The target is an IrrE N-terminal-like domain-containing protein from unclassified Candidatus Gracilibacteria, and the sequence used may be a single domain of it.

Target: MPCPYSYCSENGIILNRYNFSAIDGICSKMGENFYIGLKKGLDFIKEREVLAHEIGHILTDTADNIHVSKYDEQLADISGREFLINADDLVSLIEENEGVADASILASHFGVSVETMQTRICEVFNLPKIF

Starting antibody Fv: VH: QVQLVQSGAEVKKPGASVKVSCKASGYTSKYFALSWVRQAPGQGLEWMGVIFTRFYEDYAQKLQGRVTMTTDTSTSTAYMELRSLRSDDTAVYYCARPESPNKIVWGQGTTVTVSS VL: DIQMTQSPSSLSASVGDRVTITCRASEDVYFLLSWYQQKPGKAPKLLIYAADKLQTGVPSRFSGSGSGTDFTLTISSLQPEDFATYYCQQTFTEVTFGQGTKLEIK

The predicted pose of the binder on its target:
Amino acid sequence: MPCPYSYCSENGIILNRYNFSAIDGICSKMGENFYIGLKKGLDFIKEREVLAHEIGHILTDTADNIHVSKYDEQLADISGREFLINADDLVSLIEENEGVADASILASHFGVSVETMQTRICEVFNLPKIF
Amino acid sequence: QVQLVQSGAEVKKPGASVKVSCKASGYTSKYFALSWVRQAPGQGLEWMGVIFTRFYEDYAQKLQGRVTMTTDTSTSTAYMELRSLRSDDTAVYYCARPESPNKIVWGQGTTVTVSS
Amino acid sequence: DIQMTQSPSSLSASVGDRVTITCRASEDVYFLLSWYQQKPGKAPKLLIYAADKLQTGVPSRFSGSGSGTDFTLTISSLQPEDFATYYCQQTFTEVTFGQGTKLEIK
């Protein structure tokens, strides 16, 4: 499983934590370097997901710190979920589990919230979300 | 290699029920996500619902209360039952297996005719 | 539910033409838009998923674009085998199809 913290260190992405009040994370590009700020005090799973979302901005070239549209946020969300939960790995794990898509078990395996796993399953299988 | 084979054509009277089957073969899958889509003569596609065994069911709002989707994993077969049939339920009924964002398999279609 | 409106309802074009079909959602569906091709007597065939991603095995003359409420399917150089009806589909909430666009080859 890819680790978003290792990804940052291996790619020269500068990661710091701040006392944010209104946001959980931010990504910006300054010169040739990317900077990610995370809110202090997030629980482990939430912080992983916020970090993956900000990595998603880097991977989708939407780390513009002036104007980020809701569609840029959606692209970053999708890219961050793919980073944490690779589609082929998800399908393979469901097959290993006799075709059962138990979101709690799968979420534990990938280190994500159940809500994130449910969203990802619907995304991978092109299904409408009802959770 | 996955193939979906549906049950044969049905002729029903208003008020009856129909149960269409959709059997997967040629590929062993431990997960079942099957959508059902129908198409009235000369009309467009209409989504009916989806079932993903032990995860998720969702039905089109206009069909809530009249449709039930089930699976039998031992036979790799899915079922769609539509109750209280009306003449405007006359359609070709398709099952479809959305296996991933870029992979979907369709059944051949089952014609259901509702006439008095 | 979200209504999907396609334009035009039908069109005729010649082999080699560039064809554009549009789909408008009544509400924001973000990127959750697919395009299907259906030939008479056959089940639909997926062409484009996630608004702009080409399904494996679909010719590169097909492309999709758009996000939010406005989406486009383009066939860059129409071929005789492209005679079909085309449907857009959203999967943001429930699933709804557009009413279809019938493409006839002159």
């Amino acid at each position: 499983m890819p680790c978003p913290y290792s990804y940052c260190s291996e790619n020269g992405i500068i990661l710091n934590r701040y006392n944010f009040s209104a946001i959980d994370g931010i990504c910006s590009k300054m010169g040739e370097n990317f900077y990610i700020g995370l809110k202090k005090g997030l629980d482990f799973i939430k912080e992983r997901e916020v970090l993956a979302h900000e990595i998603g901005h880097i991977l989708t070239d939407t780390a513009d710190n002036i104007h980020v549209s809701k569609y840029d946020e959606q692209l970053a969300d999708i890219s961050g979920r793919e980073f944490l939960i690779n589609a082929d790995d998800l399908v393979s794990l469901i097959e290993e589990n006799e075709g059962v898509a138990d979101a709690s078990i799968l979420a534990s395996h990938f280190g994500v919230s159940v809500e994130t796993m449910q969203t990802r399953i619907c995304e991978v299988f092109n299904l409408p979300k009802i959770f | 290699q996955v193939q979906l084979v549906q049950s044969g054509a049905e002729v029903k009277k208003p008020g009856a029920s129909v149960k269409v089957s959709c059997k997967a073969s040629g590929y062993t899958s431990k997960y079942f996500a099957l959508s059902w889509v129908r198409q009235a003569p000369g009309q467009g596609l209409e989504w009916m619902g989806v079932i993903f065994t032990r995860f998720y069911e969702d039905y089109a709002q206009k069909l809530q209360g009249r449709v039930t989707m089930t699976t039998d994993t031992s036979t790799s077969t899915a079922y769609m039952e539509l109750r209280s049939l009306r003449s405007d339920d006359t359609a070709v009924y398709y099952c479809a297996r959305p296996e991933s964002p870029n992979k979907i398999v369709w059944g051949q279609g089952t014609t259901v005719t509702v006439s008095s | 539910d979200i209504q999907m409106t396609q334009s035009p309802s039908s069109l005729s074009a010649s082999v080699g033409d560039r064809v554009t079909i549009t789909c408008r959602a009544s509400e924001d569906v973000y990127f959750l838009l697919s395009w299907y091709q259906q030939k008479p007597g056959k089940a639909p065939k997926l062409l484009i998923y996630a608004a702009d991603k080409l399904q494996t095995g679909v010719p590169s003359r097909f492309s999709g674009s758009g996000s939010g409420t406005d989406f486009t399917l383009t066939i860059s150089s129409l071929q005789p085998e492209d005679f079909a009806t085309y449907y857009c589909q959203q999967t943001f909430t429930e699933v709804t199809f557009g009413q279809g666009t019938k493409l006839e080859i002159k």

The site spans a helical face (K70 to R81), a second helical stretch (A87 to E95), a loop (E98 to D102) and the C-terminal helix and tail (Q118 to F131). Binder residues carry the prefix H: (heavy) or L: (light), target residues carry none, and numbering is sequential along each chain. All structures and outcomes here are computed, and none has been measured. Each round edits the parent sequence, the best design so far, and is compared with it.

## Round 1

With H:V50→A/H:R54→V/H:P98→V, the modelled interaction gets much weaker. In the parent, H:V50 in CDR-H2 rests against L127, H:R54 grazes V100 and A101, and H:P98 in CDR-H3 lies on F125. The variant cannot be placed reliably, so lost hydrophobic contact or altered loop shape are only possible explanations. The starting design stays.

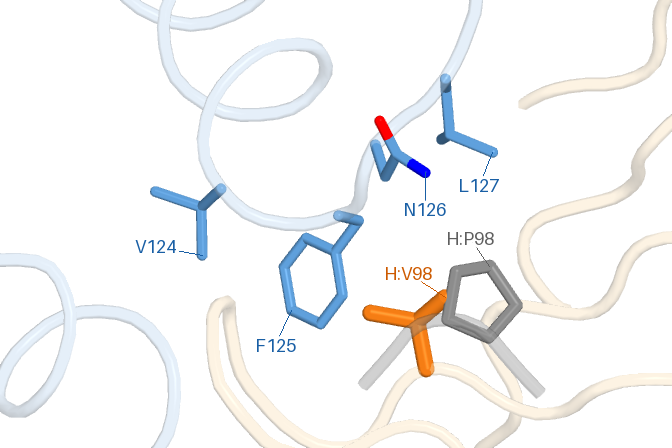
H:P98→V beside V124, F125 and L127, with the old side chain gray, the new one orange and target residues blue. Only one of the repeated predictions is pictured each time, with dashes for its possible hydrogen bonds; the description keeps to bonds found in a majority of the models.

## Round 2

H:Y31→V/L:L32→R/L:T91→L strengthens the modelled interaction. L:L32 in CDR-L1 had no lasting contact, whereas the longer arginine donates hydrogen bonds to the backbone of C122 and L127. In CDR-L3, L:L91 replaces a hydrogen bond to N126 with packing against it. These changes may outweigh the loss in CDR-H1, where valine gives up the tyrosine's contacts with V91, I94, E95, G99 and F125. All three edits are carried forward.

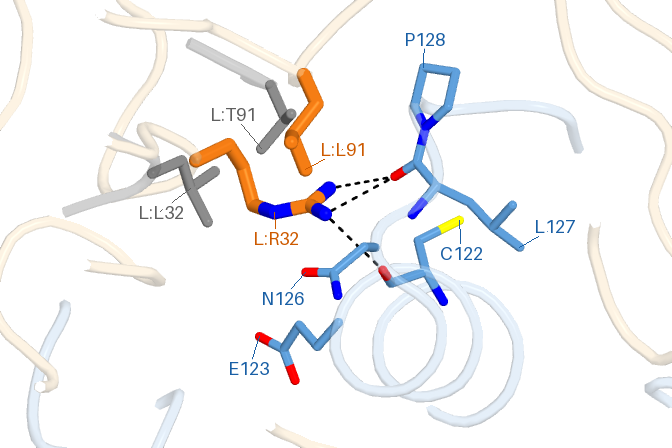
L:T91→L/L:L32→R with C122, N126 and L127.

## Round 3

The modelled interaction becomes far weaker with H:Y27→M/H:F55→Y/L:R32→G, and no dependable pose emerges. H:Y27 had no stable contact, and H:F55 lay against V100. Glycine cannot make the side-chain hydrogen bonds of L:R32, a plausible cause, although the added hydroxyl at H:55 could also matter.

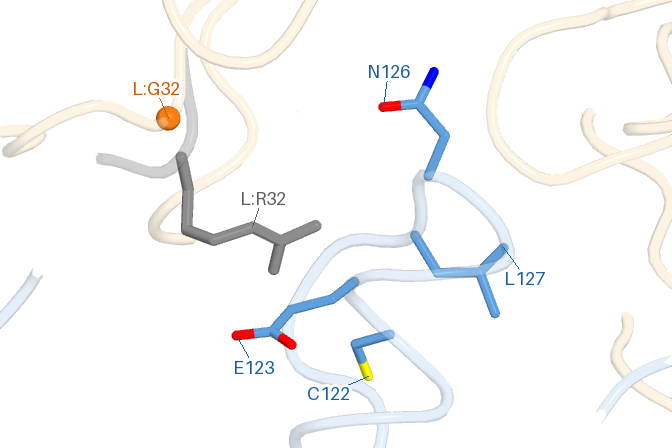
L:R32→G near C122, N126 and L127.

## Round 4

H:F32→P/H:Y56→L/H:S100→R leaves the modelled interaction about the same. The arginine in CDR-H3 forms a salt bridge with D88, which serine did not reach. However, H:P32 retains only G99 from a patch that included I94, E95 and F125, and H:L56 exchanges F131 for L127 while keeping I130. Gains and losses may cancel, and the parent sequence stands.

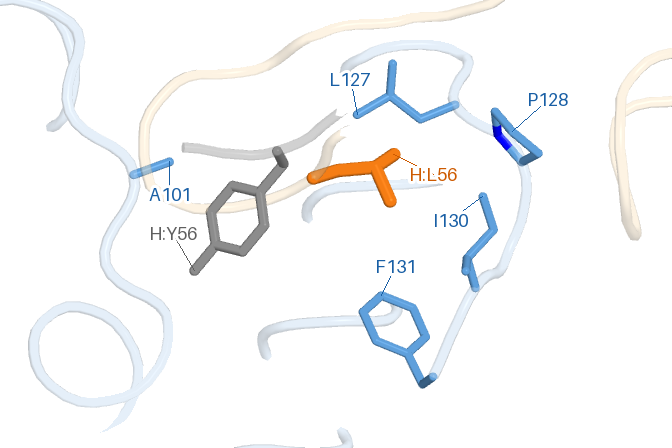
H:Y56→L among L127, I130 and F131.

## Round 5

After H:K30→R/H:F52→D/L:R32→Y, the modelled interaction is much weaker and the binder's position is uncertain. H:K30 had touched E98, and H:F52 had sat among A101, I121, F125, L127 and I130. Burying aspartate in that nonpolar patch is likely costly. The backbone-binding L:R32 is also replaced, so the two effects cannot be separated.

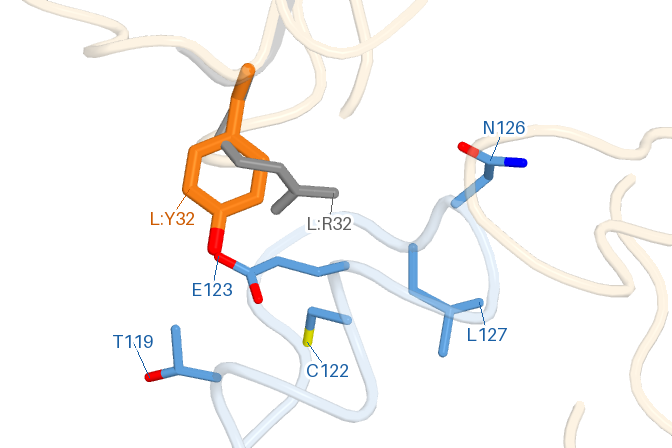
L:R32→Y near C122 and L127, with the variant laid onto the earlier design's pose.

## Round 6

H:P98→N/H:S100→R/H:P101→A, all in CDR-H3, makes the modelled interaction stronger. H:N98 hydrogen-bonds to the F125 backbone, where proline only made nonpolar contact. H:R100 again pairs with D88 and also leans on V91. H:P101 had rested on A87 and V124; alanine, which has the backbone NH that proline lacks, forms a main-chain hydrogen bond with V124 and touches N126. The loop appears better matched to the target's polar groups, and this variant becomes the parent sequence.

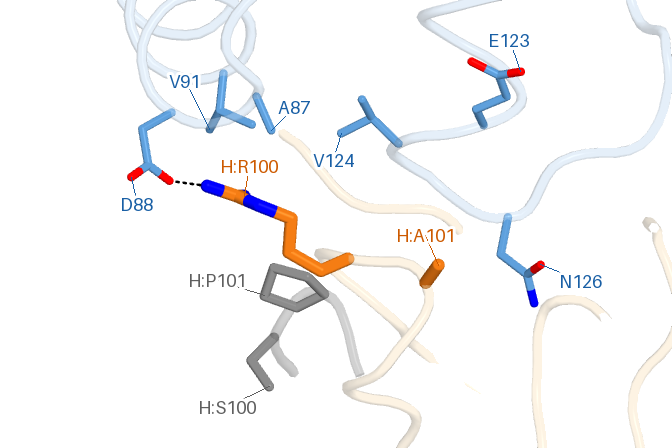
H:P101→A/H:S100→R with D88, V91, V124 and N126, the old binder laid onto the new pose.

## Round 7

H:S29→N/H:D58→I/H:E99→K produces no clear change in the modelled interaction. H:S29 loses its hydrogen bond to E95, while H:K99 gains a salt bridge to that residue and contact with V91, perhaps an even exchange. H:I58 meets I130 just as aspartate did. The edits are not kept.

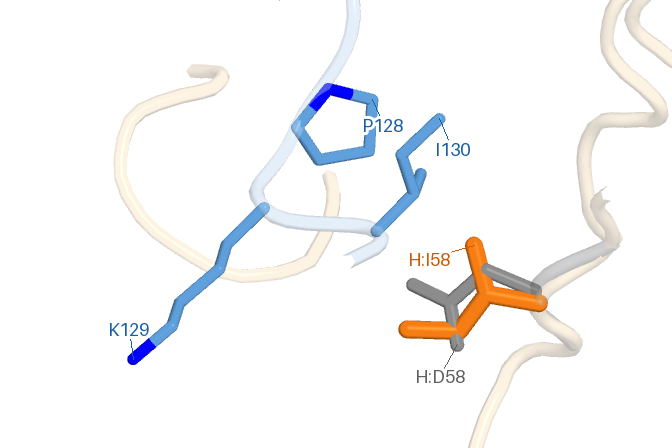
H:D58→I beside P128 and I130.

## Round 8

With H:F55→G/H:R100→K/L:L91→E, the modelled interaction weakens greatly. The binder adopts a different pose: H:K100 leaves D88 for the vicinity of I14 and N33, and L:E91 makes a backbone hydrogen bond with N16. Removing the H:F55 ring from G99 and V100, and putting a charge where leucine met N126, may each destabilize the original arrangement.

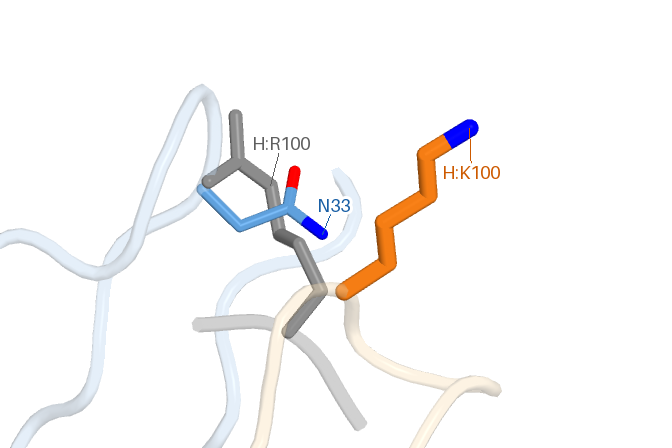
H:R100→K near N33, with the old binder laid onto the new pose.

## Round 9

The modelled interaction holds steady under H:A101→P/L:Y30→E/L:F31→L. Proline removes the main-chain bond to V124 but still touches V124 and N126, suggesting that this bond alone does not explain round 6. L:E30 keeps the contact with Q74, and L:L31 keeps Y71, Q74 and L75 while adding I78. The parent sequence is retained.

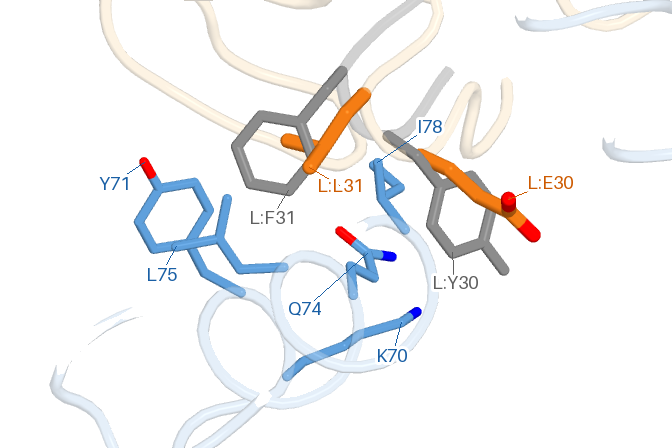
L:F31→L/L:Y30→E against Y71, Q74, L75 and I78.

## Round 10

H:R54→V/H:E99→R/L:F31→Y has little effect on the modelled interaction. H:V54 loses the arginine's hydrogen bond to the E98 backbone, while H:R99 gains a salt bridge with E95. L:Y31 shifts from Y71, Q74 and L75 to I78 and hydrogen-bonds to R81 and E123. As in round 7, a positive charge at H:99 reaches E95 without a net gain, and the variant is set aside.

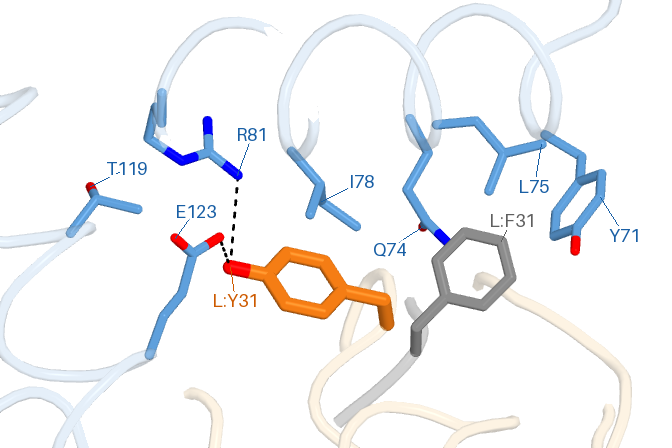
L:F31→Y with Y71, I78, R81 and E123.

## Round 11

H:S29→P/H:T53→P/H:R100→I weakens the modelled interaction. Each edit removes a polar contact: H:S29 with E95, H:T53 with the G99 backbone and H:R100 with D88. Isoleucine still covers V91 and adds A87, but cannot pair with a carboxylate. The H:K30 salt bridge to E98 also disappears, possibly because the prolines reshape the loops.

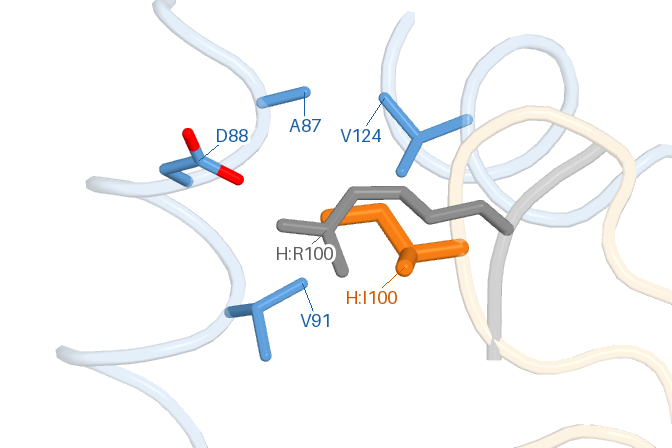
H:R100→I beside A87, D88 and V91.

## Round 12

The modelled interaction gets weaker with H:K30→T/H:F52→I/L:Y30→H. Threonine forfeits the E98 salt bridge. H:I52 keeps L127 but loses I121, F125 and I130, suggesting that a smaller branched side chain underfills this patch. A new hydrogen bond from L:H30 to Q74 evidently does not compensate.

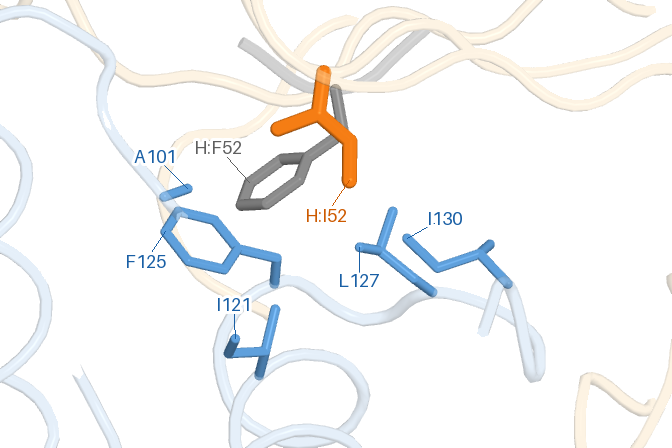
H:F52→I among I121, F125, L127 and I130.

## Round 13

H:V50→I/H:F52→W/L:L91→F also yields a weaker modelled interaction. Tryptophan keeps the phenylalanine's partners and adds I94 and A101, and L:F91 still meets N126. Yet H:I50 loses L127 and H:T53 loses its hold on G99. Enlarging all three side chains may crowd the interface, although the contacts do not establish this.

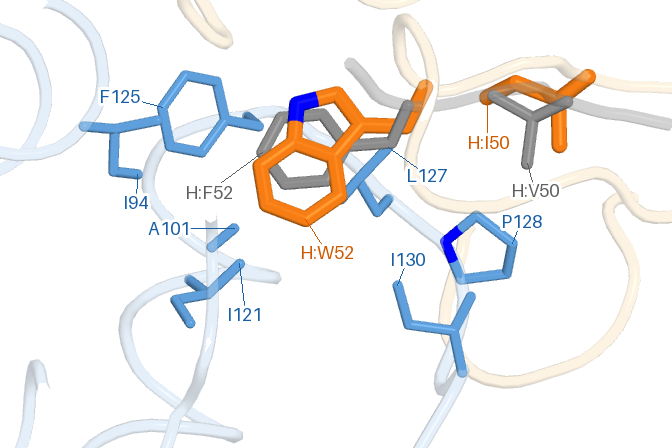
H:F52→W/H:V50→I with I94, F125, L127 and P128.

## Round 14

Under H:R54→K/L:D28→R/L:L91→F, the modelled interaction gets far weaker. L:D28 had formed a salt bridge with K70 and a hydrogen bond with Y71; arginine loses both and only brushes Q74, plausibly repelled by the lysine. H:K54 drops the bond to the E98 backbone. L:F91 stays against N126, but its presence in both this round and the previous one makes its bulk suspect too.

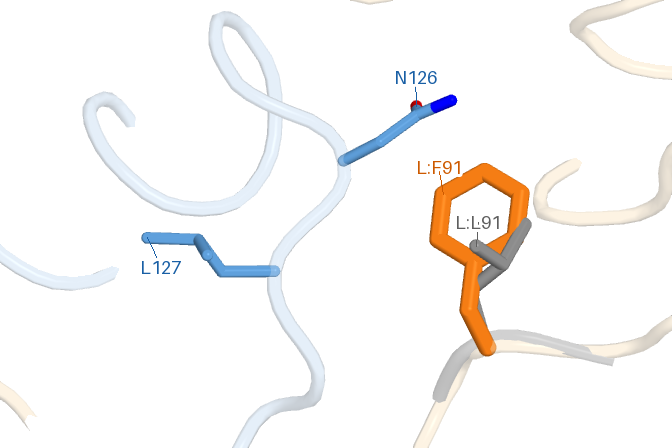
L:L91→F next to N126 and L127.

## Round 15

H:K30→R/H:R100→Q/L:Y30→K leaves the modelled interaction essentially unchanged. H:R30 loses the E98 salt bridge, and L:K30 touches Q74 as tyrosine did. H:Q100 hydrogen-bonds to D88 and keeps V91, so a neutral donor seems able to stand in for arginine. The parent sequence stays.

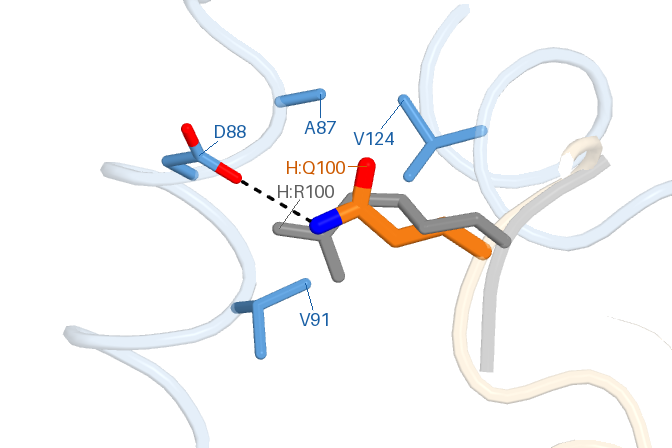
H:R100→Q with D88 and V91.

## Round 16

With H:R54→K/H:R100→K/L:Y30→R, the modelled interaction is neither stronger nor weaker. H:K100 preserves the D88 salt bridge and V91 contact, L:R30 stays on Q74, and H:K54 again lets go of E98. Tolerance of both lysines here suggests that the other edits drove the losses in rounds 8 and 14. Nothing is carried forward.

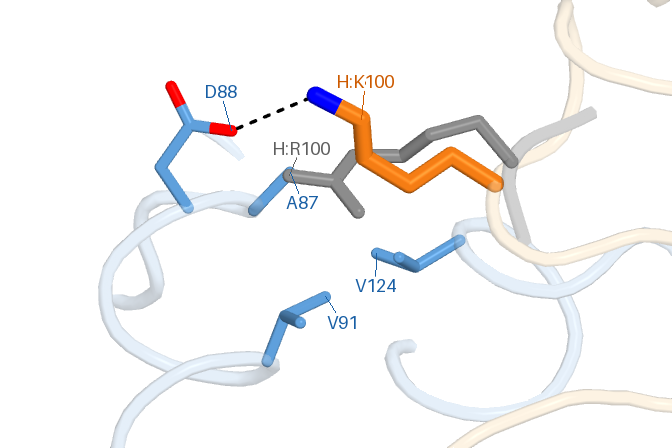
H:R100→K with D88 and V91.

## Round 17

H:R54→G/H:D58→W/L:Y30→E gives a stronger modelled interaction. H:W58 extends the aspartate's contact with I130 to P128, offering a broad ring to the nonpolar tail. Glycine surrenders the bond to E98, but its flexibility may help neighbouring H:T53 form its new main-chain hydrogen bond with A101. L:E30 remains on Q74, as in round 9, which brought no gain. The CDR-H2 edits are therefore the likelier contributors, and all three are kept.

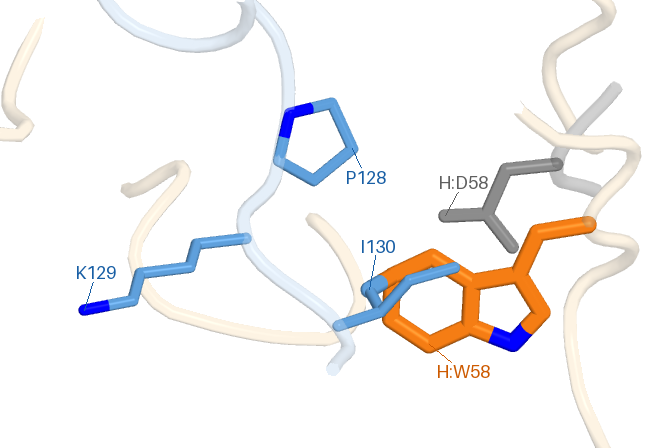
H:D58→W beside P128 and I130.

## The resulting design

The round 17 variant is the best overall and combines the edits of rounds 2, 6 and 17. Its modelled interaction is much stronger than that of the starting design, and its interface is predicted with confidence.

Final Fv: VH: QVQLVQSGAEVKKPGASVKVSCKASGYTSKVFALSWVRQAPGQGLEWMGVIFTGFYEWYAQKLQGRVTMTTDTSTSTAYMELRSLRSDDTAVYYCARNERANKIVWGQGTTVTVSS VL: DIQMTQSPSSLSASVGDRVTITCRASEDVEFRLSWYQQKPGKAPKLLIYAADKLQTGVPSRFSGSGSGTDFTLTISSLQPEDFATYYCQQLFTEVTFGQGTKLEIK

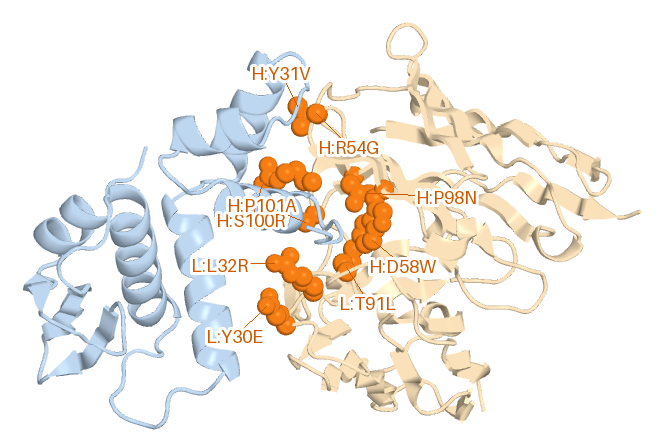
The final complex, with the target pale blue, the binder pale orange and side chains that differ from the start as orange spheres.

The predictions favor aromatic coverage of the hydrophobic surface formed by A101, I121, F125 and the tail from L127 to F131. H:F52, H:F55, H:Y56 and H:W58 provide it, while H:V31 now lies against V91, I94, E95 and F125. Phenylalanine appears the best fit at H:52, and leucine at L:91, which meets N126, L127 and P128. Because edits came in groups, these individual preferences remain inferences.

Polar contacts frame this core. The models favor hydrogen bonds to exposed target backbone, from H:T53 and H:F55 to A101, H:N98 to F125 and N126, and H:A101 to V124. They also favor an acid at L:28 facing K70 and a long hydrogen-bond donor at H:100 facing D88. L:31 accepts aromatic or aliphatic side chains on the helical face, and L:30 tolerates either charge. Both variants that replaced L:R32 are predicted to bind far more weakly, but its role is uncertain: in the final model it lacks its earlier backbone bonds and sits near the like charges of R81 and K129.

The predictions argue against acidic or bulkier residues at H:52 and L:91, shrinking H:F52 or H:F55, placing positive charge opposite K70, and stripping several polar contacts at once.